Biochemist: How can a small helical binder grip a surface where greasy side chains sit among charged ones, without leaving charges unpaired? The target is an ArsR family transcriptional regulator from Pseudomonadota.

Target: MNGAVIYAKTRKGLEELTHRTAAVPQKVRSILILVDGKTRCSELLQKCSFISECKEHLEWLERNGLIEAVGTTNAPGAIASDAPPIPSQAPVTISPKKALIQLAQELLGAHSGAVVQRLQDSGDEHDALVQTLERCHKLIRLSIDEKKAEQFRQRGSALLAQD

Starting minibinder: SNYEKELIRLLKERKQEYLALLNLQKEAVEKAAKLGEIKPEYAEDVKEIKKDFRKHKKKVLKRIKEIEELLKEL

A model of the two together, with the target as the first chain:
């Protein structure tokens, strides 16, 4: 889905809203109403994000001819992602704390500093590392990325269970 | 530490991003509501849009409050 593309309702999309002639789910109809022909896709995704699976529903609408691309902006979406090379160093024989630190660096890259510091300051005991894992999950979830936070918690818990 | 200062900055930015997101979405919901006033066949769809937004707004405000509580700890 190109974030710079502007989508508009097609004739088929307008007829579906008027006549309910296809089995289109309510959430998909809600998103179709919000497509206005003036909003680039990146902003439309934000406007519609309160509806579950908004991106998937927009893709479905396009595949089924209910919306179509009518323009493209030259303004890029928010570009926040540079992917610096991450050194791949993950020896599995290291201590649980060091394994958690490597996991944090793998998932968070340049944003890992606060999490790494808290892991370094943690005690080495299982209970201390579990407590620190949950605190780091909260920090990542609130400050960086909810998906990465859950990955850190799940993979981190698995690392601590191996000991 | 420099890491804590950076975390404080990111949390404040995230809070502002959530507030801006809610405002953008509120405007979209209001536009949809005006369409429902003009086109009665959209009325049930608009009702669902408003319902989904209210649920979302509660979740976002809770997330903002969690950010504010964390900032108090730092």
């Amino acid at each position: 889905m190109n974030g710079a593309v502007i989508y508009a309702k097609t004739r088929k999309g307008l007829e579906e809203l008027t006549h309910r002639t296809a089995a289109v789910p309510q959430k998909v109809r809600s998103i179709l109403i919000l497509v206005d022909g003036k909003t680039r896709c990146s902003e439309l995704l934000q406007k519609c994000s309160f509806i579950s699976e908004c991106k998937e529903h927009l893709e479905w609408l396009e595949r089924n001819g209910l919306i179509e691309a009518v323009g493209t902006t030259n303004a890029p979406g928010a570009i926040a992602s540079d992917a610096p090379p991450i050194p791949s160093q993950a020896p599995v024989t290291i201590s649980p704390k060091k394994a958690l630190i490597q996991l944090a660096q793998e998932l968070l890259g340049a944003h890992s500093g606060a999490v790494v510091q808290r892991l370094q300051d943690s005690g080495d005991e299982h209970d201390a590392l579990v407590q620190t894992l949950e605190r780091c999950h909260k920090l990542i979830r609130l400050s960086i990325d909810e998906k990465k936070a859950e990955q850190f918690r799940q993979r981190g818990s698995a690392l601590l269970a191996q000991d | 530490s420099n890491y804590e200062k950076e975390l404080i900055r990111l949390l404040k930015e995230r809070k502002q991003e959530y507030l801006a997101l809610l405002n953008l979405q509120k405007e979209a919901v209001e536009k949809a509501a005006k369409l429902g006033e003009i086109k009665p066949e959209y009325a049930e769809d608009v009702k669902e849009i408003k319902k989904d937004f209210r649920k979302h707004k509660k979740k976002v405000l809770k997330r903002i409050k969690e950010i504010e509580e964390l900032l108090k700890e730092l």

Structural biologist: It has to match both chemistries using its two helices. All structures here are modeled, so every effect on binding is a prediction. Each step is compared with the reference, the best design so far, and mutations always belong to the binder.

Biochemist: What do E17G, K59R and R63T do?

Structural biologist: Predicted binding is essentially unchanged, so the reference stays. Positions 17 and 59 make no lasting contact. T63 gives up a salt bridge to target E146 but also escapes the like charge of target R141, which may even out.

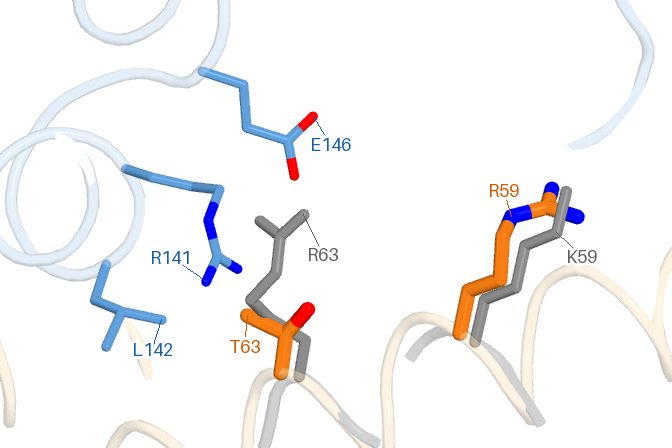
R63T and K59R with target R141, L142 and E146; old side chains are gray, new ones orange and target residues blue. Here and below, any dashes link polar atoms that lie close in one sampled model; only those that persist from model to model count as bonds in the text.

Biochemist: And E48D, I49N and E66P?

Structural biologist: They rank far lower, with no reliable pose. In the reference, E48 meets target Q26, I49 nestles against target S30, I33 and F50, and E66 pairs with target R141. A polar residue in that greasy spot could be costly, as could proline within a helix.

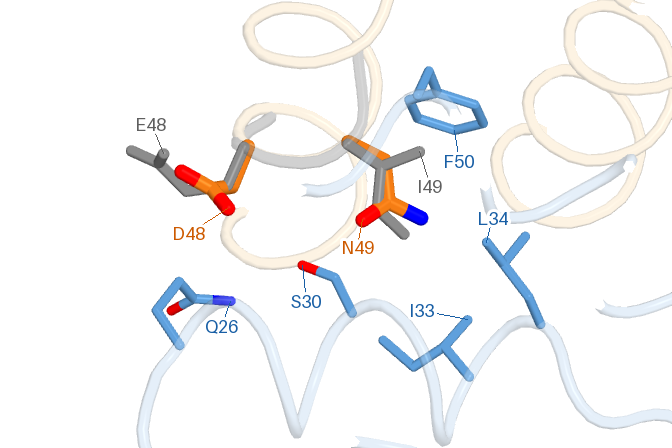
I49N and E48D overlaid on the earlier pose, with target Q26, S30, I33 and F50.

Biochemist: What about R14K, A28L and R63K?

Structural biologist: The ranking holds level. K14 keeps one of two hydrogen bonds to the target backbone, L28 adds target L34, and K63 still pairs with target E146. Gains and losses may cancel.

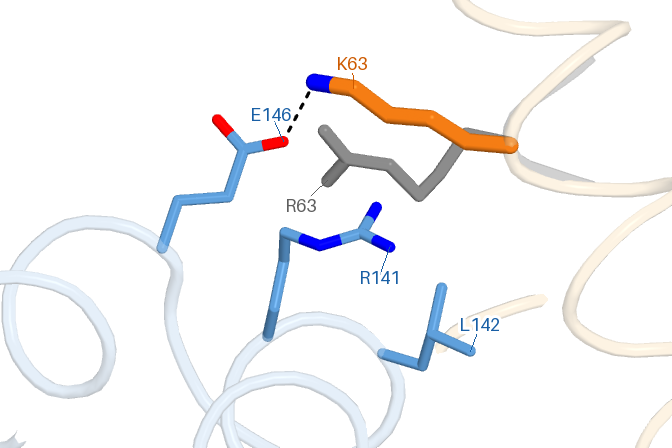
R63K with target R141, L142 and E146.

Biochemist: Suppose we take L11F, V29T and L35I.

Structural biologist: Predicted binding is weaker. F11 adds target L139, but T29 nearly loses target F50, and I35 loses a glancing contact with target I33. Putting a hydroxyl where valine met an aromatic ring is a plausible cost.

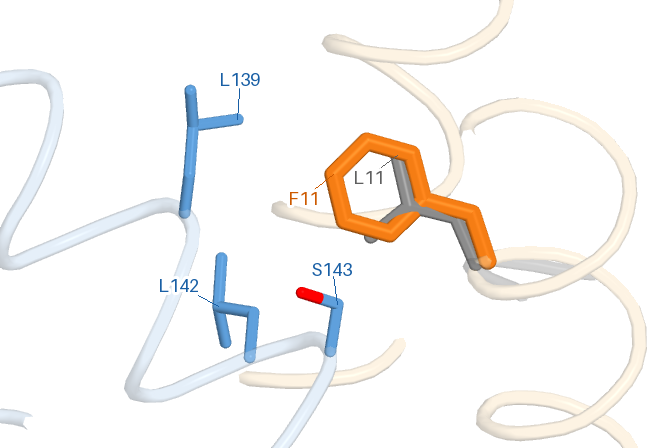
L11F with target L139, L142 and S143.

Biochemist: How about E17G, H56F and K59R?

Structural biologist: This set is expected to enhance affinity, and all three enter the reference. G17 and R59 still make no steady contact and brought no gain alongside R63T, which points toward H56F. Both histidine and phenylalanine lie against target F50, but the less polar ring probably suits it better.

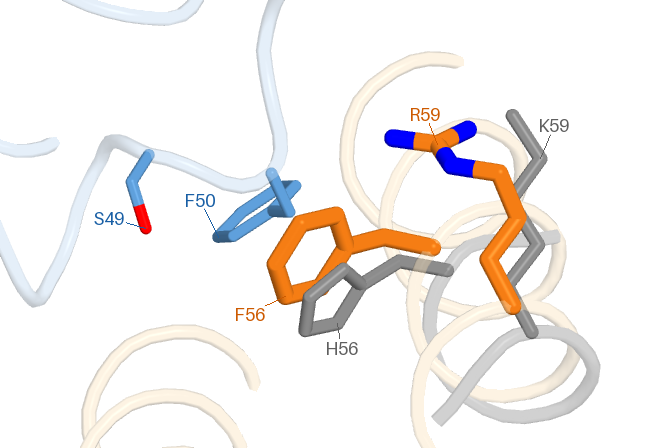
H56F and K59R with target S49 and F50.

Biochemist: Then A28D, V29F and E73Q?

Structural biologist: Predicted binding is much weaker, and the pose becomes uncertain. A28 and V29 sit against target K47 and F50, where a charge or a bulky ring may not fit. Q73 also removes the charge that paired with target R135.

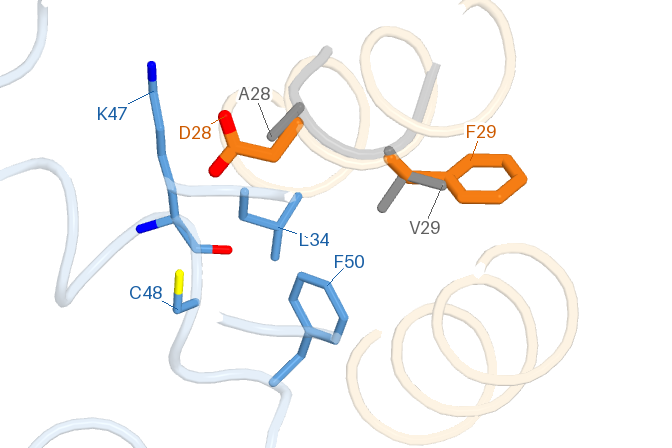
A28D and V29F superimposed on the earlier pose, with target L34, K47 and F50.

Biochemist: Where do Y3E, F56M and L70D land?

Structural biologist: About even with the reference, in a shifted pose. E3 and D70 lose contact with target G113, A114 and L139, suggesting those contacts matter little. M56, still nonpolar, keeps target F50 and adds target I86.

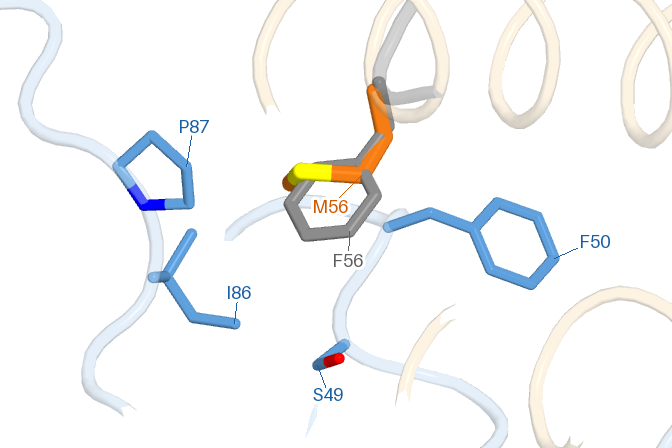
F56M with target F50 and I86, the old binder overlaid on the new pose.

Biochemist: What happens with E41R, D52E and R63E?

Structural biologist: They are expected to reduce affinity. R41 rests against target T18, and E63 now pairs with target R141. However, E52 loses the salt bridge to target K27, so the acid's length may matter as well as its charge.

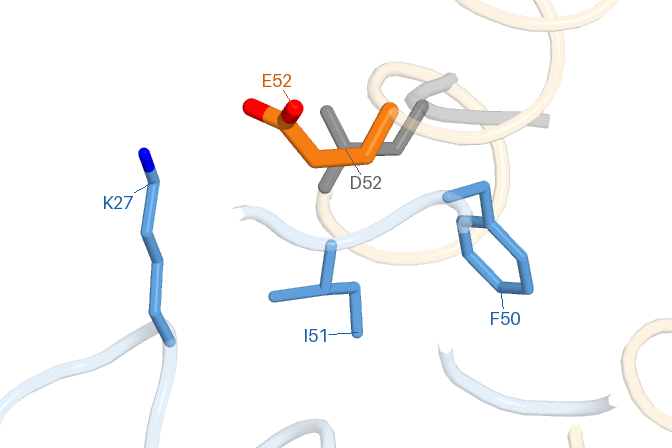
D52E with target K27, F50 and I51.

Biochemist: And L11M, D45H and E48K?

Structural biologist: The design ranks much lower and has no dependable pose. D45 normally bridges target R20 and R29 and hydrogen-bonds to target Q26. Removing that acid while adding lysine nearby probably clashes with this positive patch, though L11M cannot be ruled out.

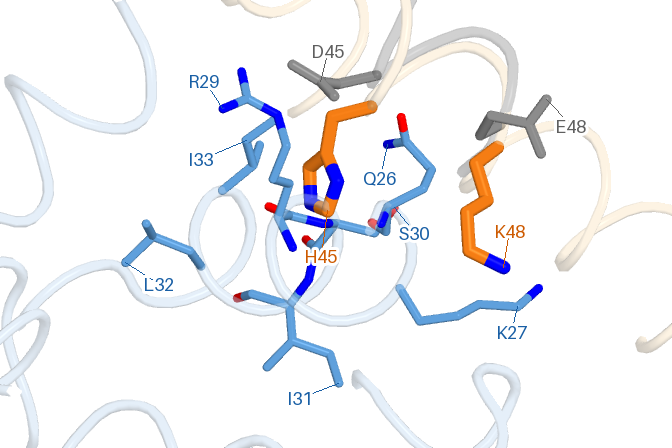
D45H and E48K placed on the earlier pose, with target Q26, K27, R29 and I33.

Biochemist: What of L11F, R14K and R63D?

Structural biologist: Little change in affinity is expected. F11 retains target L142, while K14 loses the backbone hydrogen bond to target I144 and D63 loses the bridge to target E146. That region seems to contribute little.

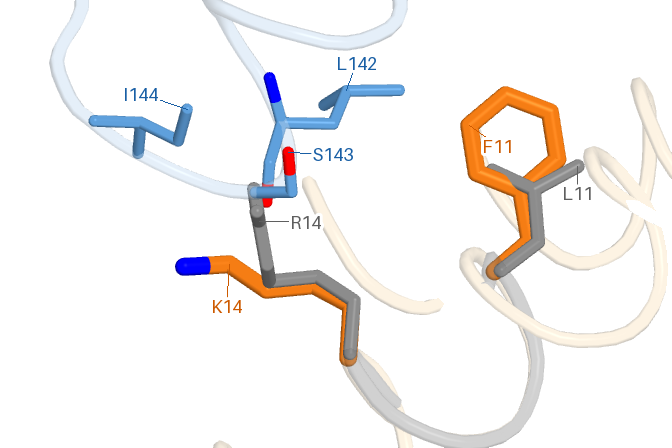
R14K and L11F with target L142, S143 and I144, the old binder overlaid on the new pose.

Biochemist: How do R14M, A28S and R63K fare?

Structural biologist: They rank about the same. M14 trades its hydrogen bond for packing against target L142 and S143, and K63 sits near target R141 without a salt bridge. S28 keeps target K47, so a small polar group seems tolerated.

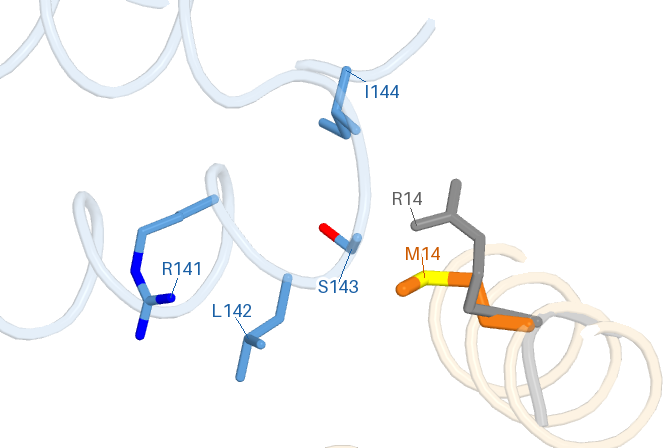
R14M with target R141, L142, S143 and I144.

Biochemist: Consider Q25A, D52Y and R63T.

Structural biologist: Predicted binding is weaker. Y52 spreads over target K27, S30, F50 and I51 but cannot form the salt bridge, and A25 loses hydrogen bonds to target S49 and the Q46 backbone. T63 again only grazes target L142. Extra packing apparently cannot replace those polar links.

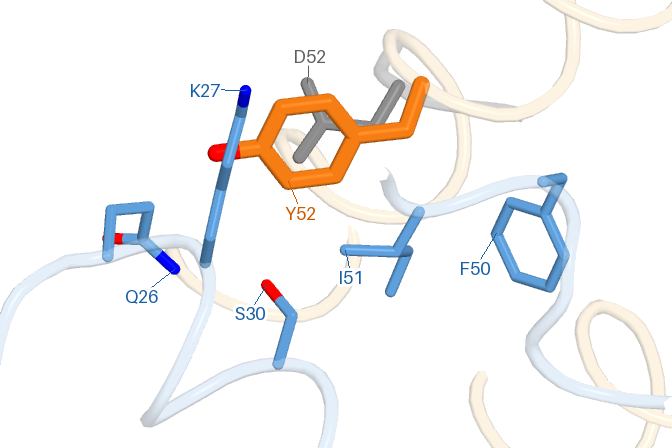
D52Y with target K27, S30, F50 and I51.

Biochemist: What comes of E6Q, K31F and I49A?

Structural biologist: A large reduction in affinity is expected, with no convincing pose. E6 has no steady partner, but F31 cannot keep lysine's bridge to target D36, and A49 probably leaves a hollow beside target I33 and F50.

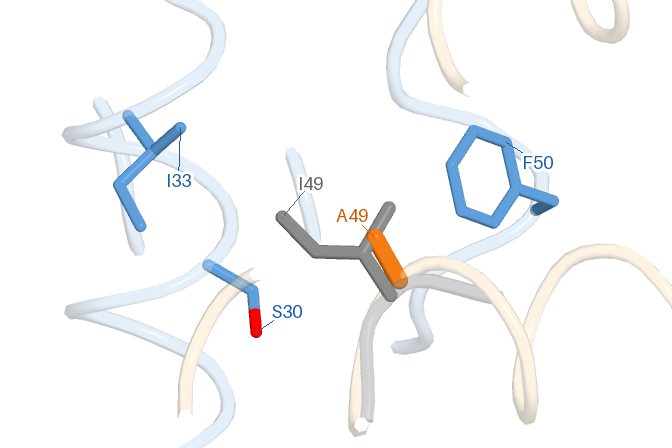
I49A overlaid on the earlier pose, with target S30, I33 and F50.

Biochemist: And D45E, F53I and L74I?

Structural biologist: These rank far lower, leaving the pose unresolved. The longer E45 may fit poorly between target R20 and R29, and I53 removes a ring that lay against target F50. Either could matter more than the change at terminal L74, which only brushes the target.

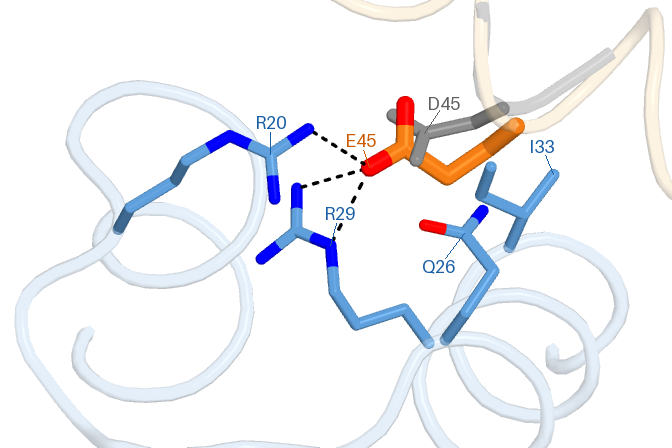
D45E with target R20, Q26, R29 and I33.

Biochemist: What about Y3Q, I49R and F53Y?

Structural biologist: Predicted binding is far weaker, with no trustworthy pose. Position 3 has tolerated change before, so suspicion falls on the charge at 49 and the hydroxyl at 53, both beside the nonpolar target F50.

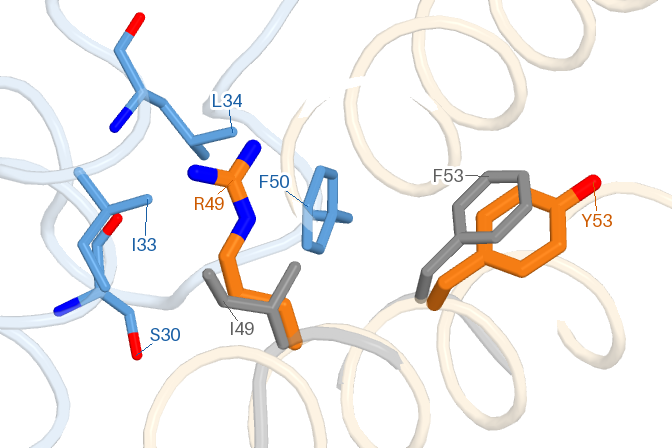
I49R and F53Y superimposed on the earlier pose, with target S30, I33, L34 and F50.

Biochemist: How do L11Q, Y42W and K72R compare?

Structural biologist: Predicted binding is stronger, and this becomes the reference. Y42 touched only target L17, whereas W42 covers target L14, L17 and I33. The pose shifts, Q11 lets go of target L142 and S143, and R72 has no steady partner. The broader ring is the likeliest benefit, although no variant isolates it.

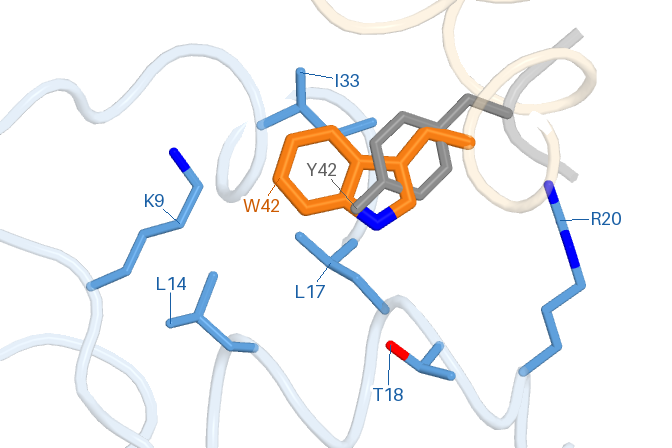
Y42W with target L14, L17 and I33.

Biochemist: What follows from L24Y, K31H and F56A?

Structural biologist: The design ranks lower. In a shifted pose, Y24 exchanges target E43 for A83 and P84, H31 loses the bridge to target D36, and A56 offers target F50 much less surface. W42 also slips off target I33. Any of these could contribute.

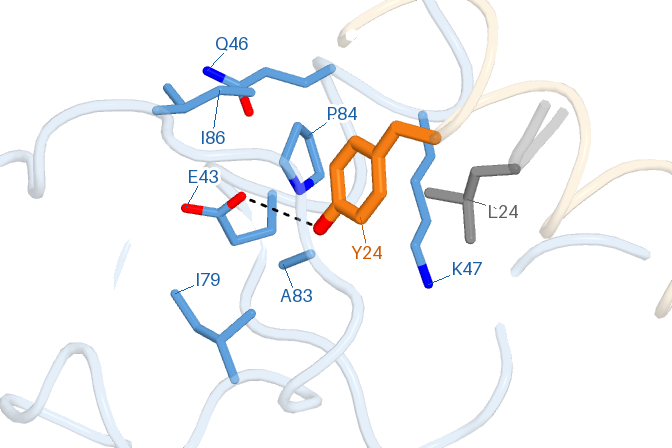
L24Y with target E43, Q46, K47, A83 and P84.

Biochemist: And Q16A, E48N and L70M?

Structural biologist: Predicted binding is about the same, so the reference stays. Positions 16 and 70 have no steady partners, and N48 still meets target Q26, suggesting that charge is optional there. The pose shifts and D45 loses its hydrogen bond to target Q26, with no evident penalty.

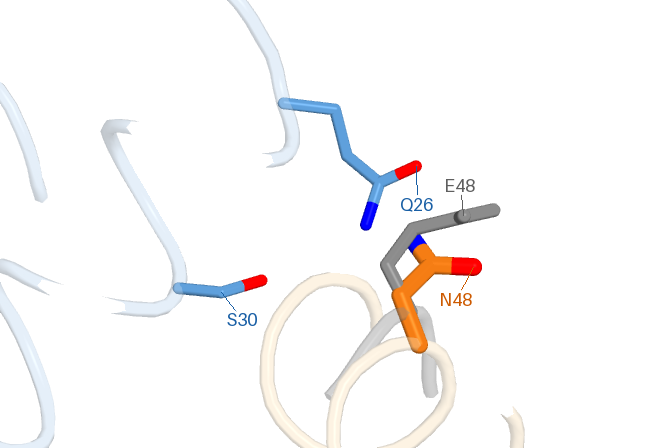
E48N with target Q26 and S30.

Biochemist: Which design is best overall?

Structural biologist: The one carrying L11Q, E17G, Y42W, H56F, K59R and K72R. It ranks far higher than the start, with a confidently modeled interface.

Its sequence: SNYEKELIRLQKERKQGYLALLNLQKEAVEKAAKLGEIKPEWAEDVKEIKKDFRKFKKRVLKRIKEIEELLREL

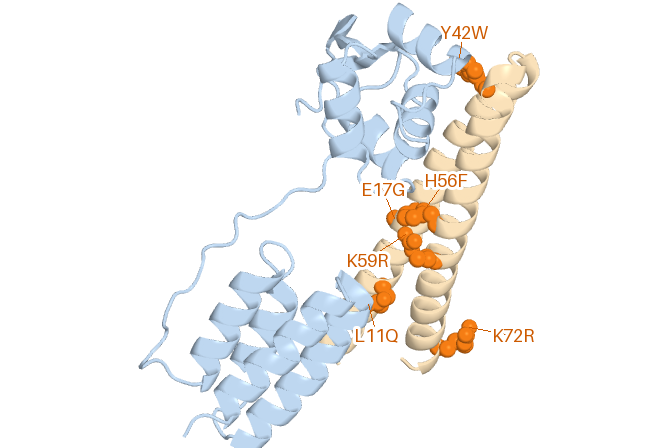
The final complex, with the target pale blue, the binder pale orange and side chains differing from the start as orange spheres.

Biochemist: So what does this target want from a binder?

Structural biologist: The predictions favor nonpolar cover for target F50 from binder V29, I49, F53 and F56, with methionine apparently tolerated at 56, and a broad ring at 42 over target L14, L17 and I33. Around that core, they favor short acids at binder 45 and 52 for target R20, R29 and K27, lysine at 31 for target D36, and glutamine at 25 for target Q46 and S49. Binder L21, L24 and A28 add packing along target Q46 and K47, while contacts with target L139 through E146 look dispensable.

Because mutations come in groups, individual blame remains an inference. Still, the predictions argue against polar or undersized residues at 49, replacing V29 or F53, lengthening or removing the acids at 45 and 52, losing K31, and putting proline inside a helix.